User: I want to understand what makes an antibody Fv fit its target better. The target is the FAD assembly factor SdhE from an unclassified Sandarakinorhabdus. Target sequence: MSHDHRLRRLNFRAWHRGTKEADLLIGGFATRYAAGWNDAELRWFEAILDEQDVDVMGWAFGTIAVPPAFQGPLMDDLKKLDYVAVAMR
The starting heavy (H:) and light (L:) variable domains: VH: EVKLVESGGGLVAPGGSLKLSCAASGFTISSSDMSWVRQTPEKRLEWVAYILSFFNLKYYPDTVKGRFTISRDNAKNTLYLQMSSLKSEDTAIYYCIRIDEDIDYWGQGTTLTVSS VL: DVLMTQTPLSLPVSLGDQASISCRSSQTLLDFYGESYLEWYLQKPGQSPKLLIYRVSNRASGVPDRFSGSGSGTDFTLKISRVEAEDLGVYYCFQTLYLPLTFGGGTKLEIK

Backbone model:
């Protein structure tokens, strides 16, 4: 699968979570940050997409402790929430 | 009909405080994305504060962060901008804004003058 | 911060002329899907600013089709196909991709 095809599939999954709140957070994050990711970062996010949205959102807001497997710079970016402000229009 | 009416502007000495109000009608403020934008005497527009319906997330530029607070009273359907440690650079017309997908609504503005 | 630069600062026209206003951003306003986050506002004398265009080329509700936006990434243009008296005022571009949200310095559309 080409890098571009993988990114498009990943962004589709990110924006189709089933609630507006999860779409905005997870989709907005991918839209803001994913273009610069290498293979390891893409695998990290693919694993995020397999998790429950309530857990992912709890990690982002800091209300649920982040599992060690997900800790790192990308989780730090997810916690910034700056990408949510862009999603209005 | 959506309507926004700002109030509470005036003349304040440097270091002073002032709270602006924006009375909203024709929509529910708690479910809306709202903003404050100011226009300086030189006619430049500057974004000042933002509050999202999404978990009431609040955002500010560094120029006002720590001095200004956006908030809303859902029972009164009113948006606020609490301002403190005011500087001459804060002199402007302050506009309350409701942001929607294909339109926004601006109030008429209220004027703050910070002068020694 | 994203710097938004508008040219010209003043644009004198005759009624019925085509007008073209440029806006440039100091960094790309492009997202992963190829959408750019650029808006245009008009402030008529004595009035609050009013949204004309969002996401580069989409006319806001009630905006006449003589207004059109174009561009991508860092270079954007607003065109008015036939200027009417009601179009006179100051035009601002505005980027919404990066915090802090930032406006251009304005372009005054005025009669020759």
């Amino acid at each position: 699968m080409s890098h571009d095809h993988r990114l498009r599939r990943l962004n589709f999954r990110a924006w189709h979570r089933g609630t507006k709140e999860a779409d905005l957070l997870i989709g907005g994050f991918a839209t803001r940050y994913a273009a610069g990711w290498n293979d390891a970062e893409l695998r990290w996010f693919e694993a995020i997409l397999d998790e429950q949205d309530v857990d992912v959102m709890g990690w982002a807001f800091g209300t649920i402790a982040v599992p060690p497997a997900f800790q790192g710079p990308l989780m730090d970016d997810l916690k910034k929430l700056d990408y949510v402000a862009v999603a209005m229009r | 009909e959506v309507k926004l009416v700002e109030s509470g502007g005036g003349l304040v000495a440097p270091g002073g405080s002032l709270k602006l109000s924006c009375a909203a009608s024709g929509f529910t403020i708690s479910s809306s994305d709202m903003s404050w934008v100011r226009q300086t005497p030189e006619k430049r527009l500057e974004w000042v504060a933002y509050i999202l319906s999404f978990f009431n997330l609040k955002y500010y530029p560094d120029t006002v962060k720590g001095r200004f607070t956006i908030s809303r009273d859902n029972a009164k359907n009113t948006l606020y901008l609490q301002m403190s440690s005011l500087k001459s650079e804060d002199t402007a017309i302050y506009y309350c804004i409701r942001i929607d997908e294909d339109i926004d609504y601006w109030g008429q503005g209220t004027t703050l003058t910070v002068s020694s | 911060d994203v710097l938004m630069t508008q040219t010209p600062l003043s644009l004198p026209v005759s009624l019925g002329d085509q007008a073209s206003i440029s806006c440039r951003s100091s960094q790309t306003l492009l997202d992963f899907y190829g959408e750019s986050y650029l808006e245009w506002y008009l402030q008529k004398p004595g009035q609050s600013p009013k949204l004309l265009i969002y996401r580069v080329s989409n006319r806001a509700s009630g905006v006449p089709d003589r207004f059109s936006g174009s561009g991508s990434g860092t270079d954007f243009t607003l065109k008015i196909s036939r200027v009417e008296a009601e179009d006179l005022g100051v035009y601002y571009c505005f980027q919404t991709l990066y915090l802090p949200l930032t406006f251009g310095g304005g372009t005054k559309l005025e009669i020759k």
How does this design sit?

Expert: Every structure and binding effect discussed here is inferred by computer, not observed in an experiment. Binder residues carry H: or L: and are numbered straight along each chain.

In the model, the heavy chain's second loop lies over a greasy patch: H:F54 and H:F55 reach the target's L25, M57, F61 and V84, while H:Y50 and H:L52 rest against its M88. The third heavy loop meets the target's last residue, R89, where H:D104 forms a salt bridge. The first light loop covers the target's L7, N11, W15 and T31, and L:E39 makes a second salt bridge to R89. Call the best design so far "the template".

User: Take H:I103N, in the third heavy loop. H:I103 gives the target's R89 a hydrogen bond through its backbone. Claim: this candidate and the template are predicted to bind about equally. True or false?

Expert: True, about equally, so the template stays as it is. H:N103 keeps the same backbone hydrogen bond to R89. Since the backbone does the work, the side chain probably matters little here.

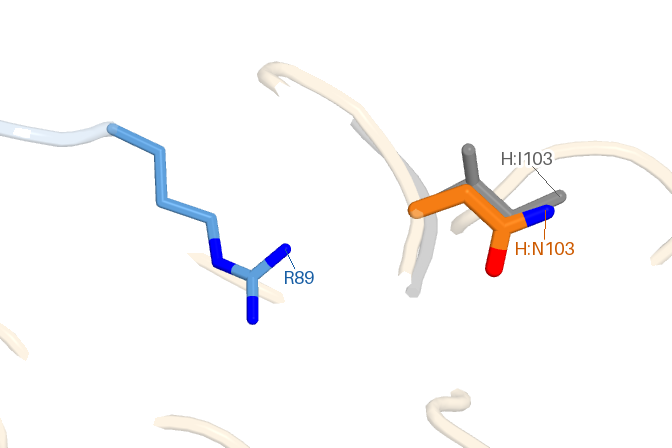
H:I103N beside the target's R89, with the old side chain in gray, the new one in orange and the target in blue. These views use one predicted model apiece and draw its polar contacts as dashes; the text counts only contacts that most of the models share.

User: Next, H:L57I in the second heavy loop. H:L57 lies against the target's F61 and L81. Is this substitution predicted to strengthen or weaken the complex?

Expert: Weaken it; the template is unchanged. H:I57 still meets F61 but loses L81, and the whole modelled pose shifts, costing H:L52 its contact with V84. Isoleucine is as greasy as leucine but branches differently, so shape, not polarity, is the likelier cause.

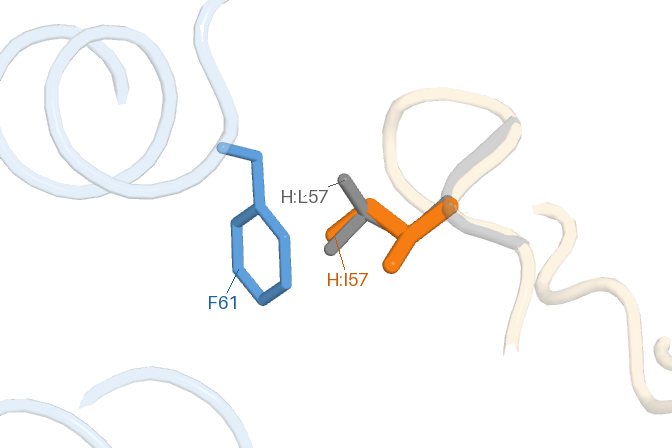
H:L57I near the target's F61, with the old binder laid onto the new pose.

User: What about H:D104G? H:D104 holds the salt bridge to the target's R89. How is the candidate expected to fare against the template?

Expert: Far worse, by prediction, and it is not carried forward. The model finds no placement it can trust. Glycine has no side chain, so the negative charge facing R89 is gone, which probably explains much of the loss.

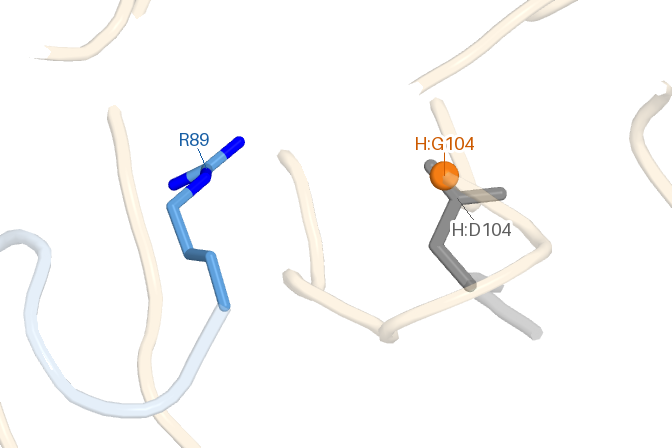
H:D104G beside the target's R89.

User: Now the first light loop. L:F32 nestles against the target's L7 and N11, and the substitution is L:F32Q. Claim: the candidate is predicted to bind as well as the template. True or false?

Expert: False; it is predicted to bind far worse, and the template stands. No reliable pose emerges. Glutamine is polar, and it likely gives up the greasy contact that phenylalanine offers L7.

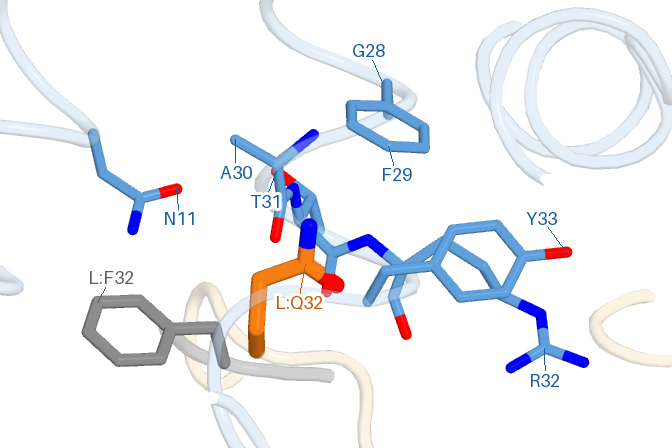
L:F32Q laid onto the earlier design's pose, near target residues N11 and A30 to Y33.

User: Consider a pair in the third light loop, L:L97S+L:Y98H. L:L97 touches the target's V86 and L:Y98 its R32. Does the pair strengthen or weaken the predicted complex?

Expert: It weakens it, so neither substitution is kept. Neither new residue holds a steady contact, and the pose shifts. Both side chains are smaller than those they replace, which may leave this edge poorly filled. The two were changed together, so the loss can't be assigned to either.

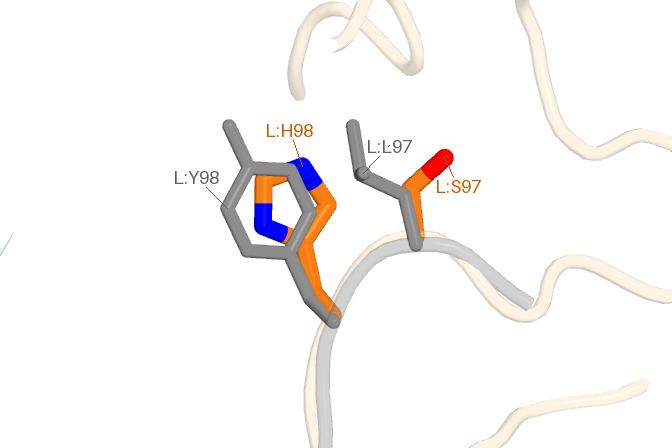
L:L97S+L:Y98H, with the old binder laid onto the new pose and no target residue close enough to be drawn.

User: H:I99V is a small trim in the third heavy loop, where H:I99 rests on the target's M88. Briefly, how is it expected to compare with the template?

Expert: About equally, in the predictions; the template does not change. H:V99 loses M88 and only grazes R89. Valine is just one carbon shorter and still greasy, so the contact given up was probably worth little.

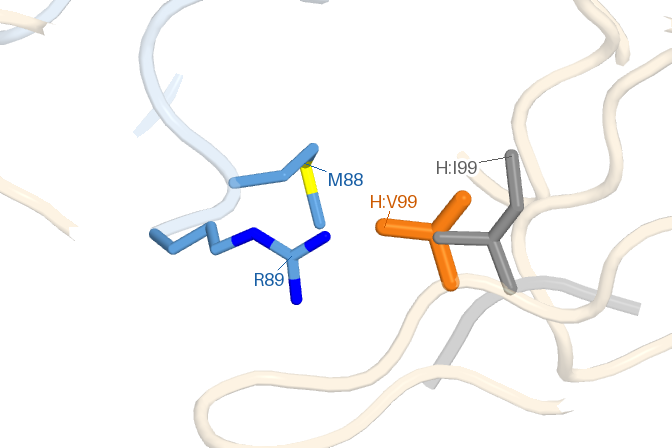
H:I99V near the target's M88 and R89.

User: Back to L:F32, over the target's L7 and N11, this time as L:F32D. Claim: the candidate and the template are predicted to bind about equally. True or false?

Expert: False; the candidate is predicted to bind far worse, and it is dropped. As with glutamine, the model can't place it with confidence. Aspartate is small and charged, a likely poor match for a spot where a greasy ring had been.

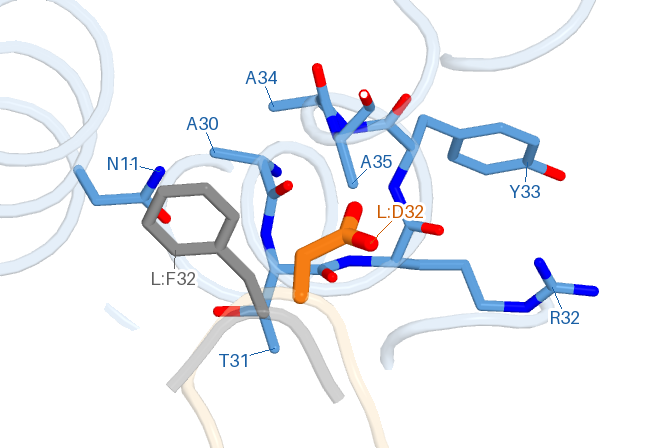
L:F32D laid onto the earlier design's pose, near target residues N11 and A30 to A35.

User: Another pair: H:D100W+L:Y98R. H:D100 makes a backbone hydrogen bond to the target's R89, and L:Y98 lies against its R32. Is the predicted complex stronger or weaker?

Expert: Weaker; the template remains. H:W100 loses the hydrogen bond and merely brushes R89, while L:R98 sits near R32, placing two positive charges close together. That repulsion is a plausible part of the cost, but the pair doesn't show how the blame divides.

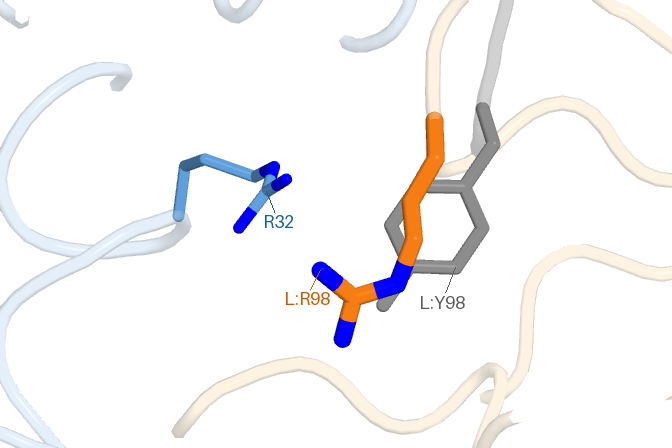
L:Y98R, one half of the pair, near the target's R32.

User: L:F32 once more, now L:F32L, with the same L7 and N11 contacts at stake. How is this candidate expected to fare?

Expert: About as well as the template, by prediction, so L:F32 stays. L:L32 keeps L7 and N11 and adds A35, although H:F54 loses L25 and H:I99 loses M88. Set beside glutamine and aspartate, this suggests the position needs a greasy side chain more than an aromatic one.

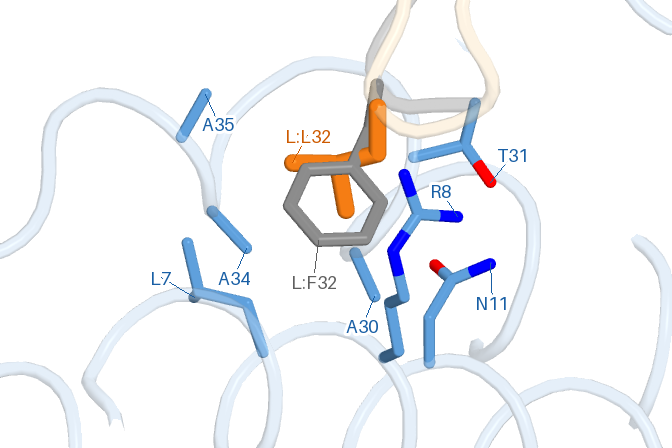
L:F32L among target residues L7, R8, N11, A30, T31, A34 and A35.

User: Next door, L:Y33 touches the target's N11 and W15. Claim: L:Y33F is predicted to leave binding about equal to the template's. True or false?

Expert: False; it is predicted to bind better, and L:F33 joins the template. The new ring keeps N11 and trades W15 for A30. The only chemical difference is a lost hydroxyl, so a less polar side chain seems to suit this spot.

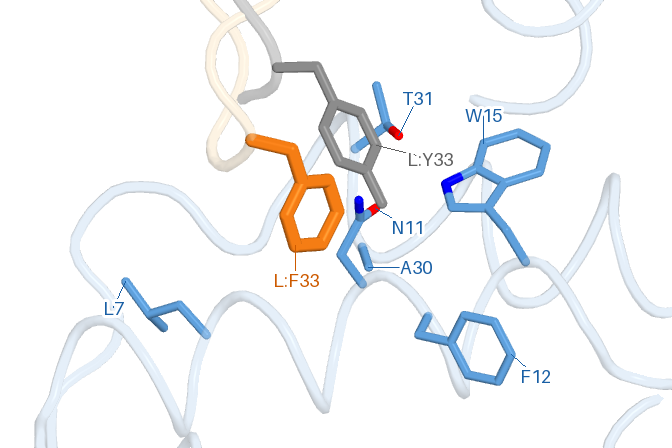
L:Y33F near target residues L7, N11, F12, W15, A30 and T31.

User: With L:F33 in place, try L:T96F in the third light loop. L:T96 only skims the target's V86. Does the substitution strengthen or weaken the predicted complex?

Expert: It weakens it, and the template keeps L:T96. L:F96 does gain contact with R89, but H:I103 loses its backbone hydrogen bond to that same residue. The much larger ring perhaps crowds its surroundings; a new contact is no gain if it disturbs others.

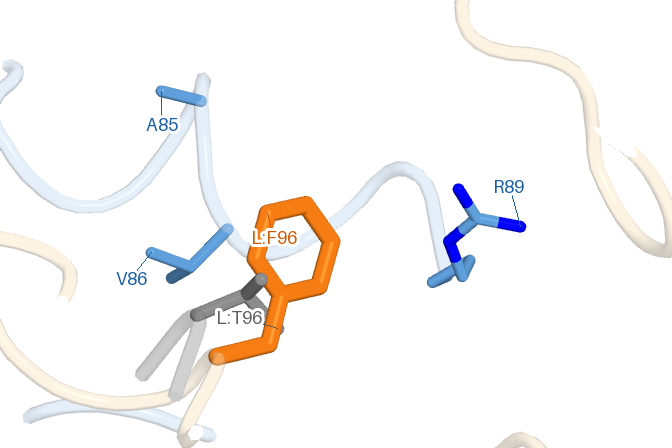
L:T96F near the target's A85, V86 and R89.

User: H:Y59L swaps a tyrosine at the end of the second heavy loop. H:Y59 lies against the target's L81 and hydrogen-bonds to that residue's backbone. How is the candidate expected to fare against the template, briefly?

Expert: Better, in the predictions, so H:L59 is carried forward. Its own contacts don't explain this: the hydrogen bond goes, and leucine only lightly meets L81, D82 and A85. Elsewhere, L:L51 gains contact with R89, but whether that accounts for the improvement is unclear.

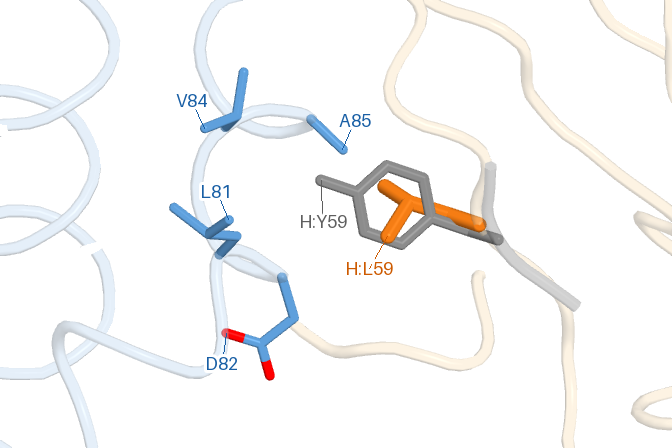
H:Y59L near the target's L81, D82, V84 and A85.

User: Now a pair on the updated template: H:D33N+L:F33M. H:D33, in the first heavy loop, rests on the target's M88; L:F33 meets N11, A30 and T31. Claim: the pair is predicted to bind about as well as the template. True or false?

Expert: False; it is predicted to bind far better, and both substitutions enter the template. H:N33 keeps M88 without aspartate's negative charge. L:M33 holds N11 and exchanges A30 and T31 for L7 and R8, while L:L97 gains a backbone hydrogen bond to R32. Losing a charge beside a greasy methionine may help, as may methionine's flexibility, but the two effects can't be separated.

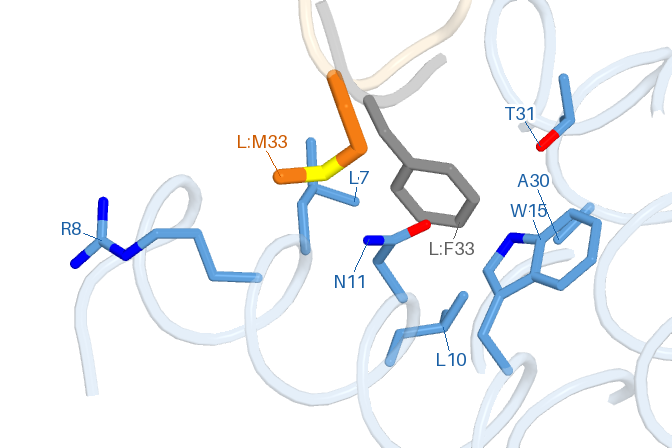
L:F33M, one half of the pair, near target residues L7, R8, L10, N11, W15, A30 and T31.

User: H:Y50F removes a hydroxyl from the second heavy loop, where H:Y50 lies against the target's A85 and M88. Is it predicted to strengthen or weaken the complex?

Expert: Neither; the two are predicted to be about equal, and H:Y50 stays. H:F50 keeps both contacts, though L:R55 loses its hydrogen bond to the backbone of R89. The aromatic ring probably does most of the work here, not the hydroxyl.

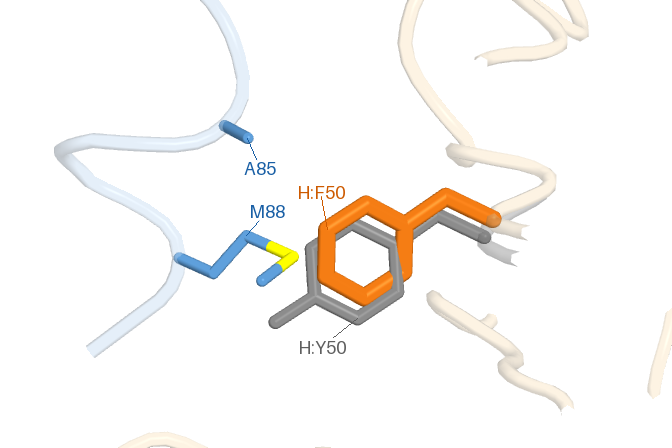
H:Y50F near the target's A85 and M88.

User: And H:Y50R+L:Y37P? H:Y50 covers A85 and M88, and L:Y37, in the first light loop, touches the target's T31 and V86. How is this pair expected to fare?

Expert: Far worse than the template, by prediction, so neither is kept. H:R50 hydrogen-bonds to the backbone of M88, but L:P37 barely reaches A85. The pose shifts, and H:F54 loses F61. Each change swaps an aromatic ring for something unlike it, which probably hurts, though the share due to each is unknown.

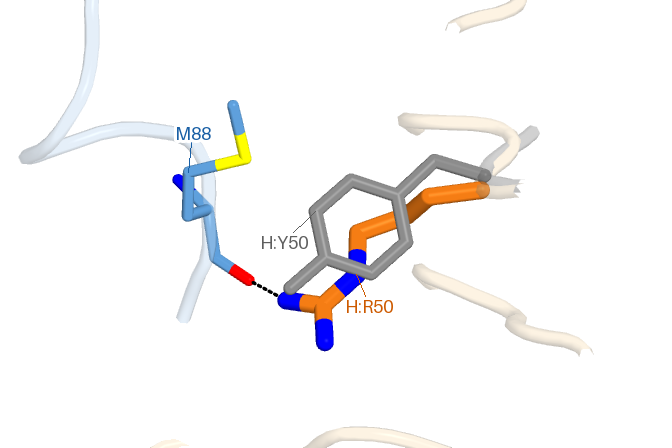
H:Y50R, one half of the pair, near the target's M88, with the old binder laid onto the new pose.

User: Return to L:M33, which touches the target's L7, R8 and N11. Claim: L:M33E is predicted to bind about equally to the template. True or false?

Expert: False; it is predicted to bind far worse, and L:M33 remains. L:E33 hydrogen-bonds to N11 but loses L7 and R8. One polar contact apparently doesn't repay the cost of putting a charge where a greasy side chain had lain.

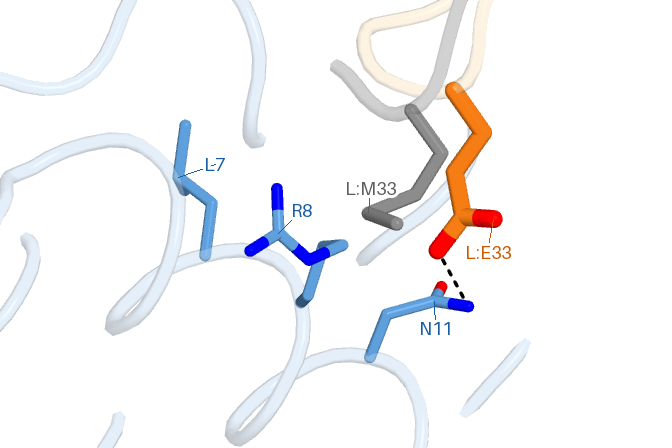
L:M33E near the target's L7, R8 and N11.

User: Which design comes out on top overall?

Expert: The template carrying H:D33N, H:Y59L and L:Y33M, which is predicted to bind far better than the starting design. The best design's sequences: VH: EVKLVESGGGLVAPGGSLKLSCAASGFTISSSNMSWVRQTPEKRLEWVAYILSFFNLKLYPDTVKGRFTISRDNAKNTLYLQMSSLKSEDTAIYYCIRIDEDIDYWGQGTTLTVSS VL: DVLMTQTPLSLPVSLGDQASISCRSSQTLLDFMGESYLEWYLQKPGQSPKLLIYRVSNRASGVPDRFSGSGSGTDFTLKISRVEAEDLGVYYCFQTLYLPLTFGGGTKLEIK

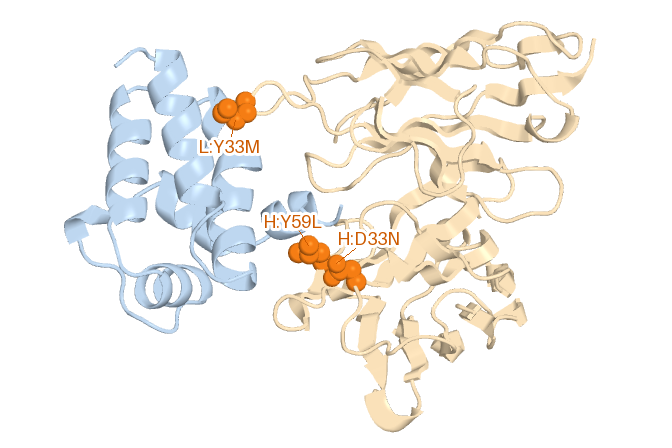
The whole complex, target in pale blue and binder in pale orange, with the side chains that differ from the start as orange spheres.

User: So what does this target want from a binder?

Expert: The predictions favor a greasy surface with well-placed charge at one end. For the target's R89, keep an acid at H:104; removing it costs a great deal. H:103 tolerates isoleucine or asparagine, as its contact comes from the backbone.

Over the target's first helix and the stretch around T31, L:32 should be greasy: phenylalanine and leucine do equally well, while glutamine and aspartate fail badly. L:33 also favors a less polar side chain. Phenylalanine beats tyrosine and glutamate is far worse than methionine, but methionine's edge over phenylalanine is uncertain because it arrived with H:N33.

Around the target's F61, V84 and M88, keep H:F54 and H:F55 in place, though neither was varied. H:57 prefers leucine to isoleucine, and H:50 accepts tyrosine or phenylalanine; arginine there looks risky, but it was tried only alongside L:Y37P. H:99 takes isoleucine or valine. H:59 favors leucine over tyrosine, for reasons the contacts leave open.

At the third light loop, avoid a bulky ring at L:96. Keeping L:L97 and L:Y98 looks sensible, and a positive charge near the target's R32 looks unwise, though those hints come only from paired changes. Above all, judge a new contact by what it displaces: L:F96 and L:E33 each gained one and were still predicted to bind worse.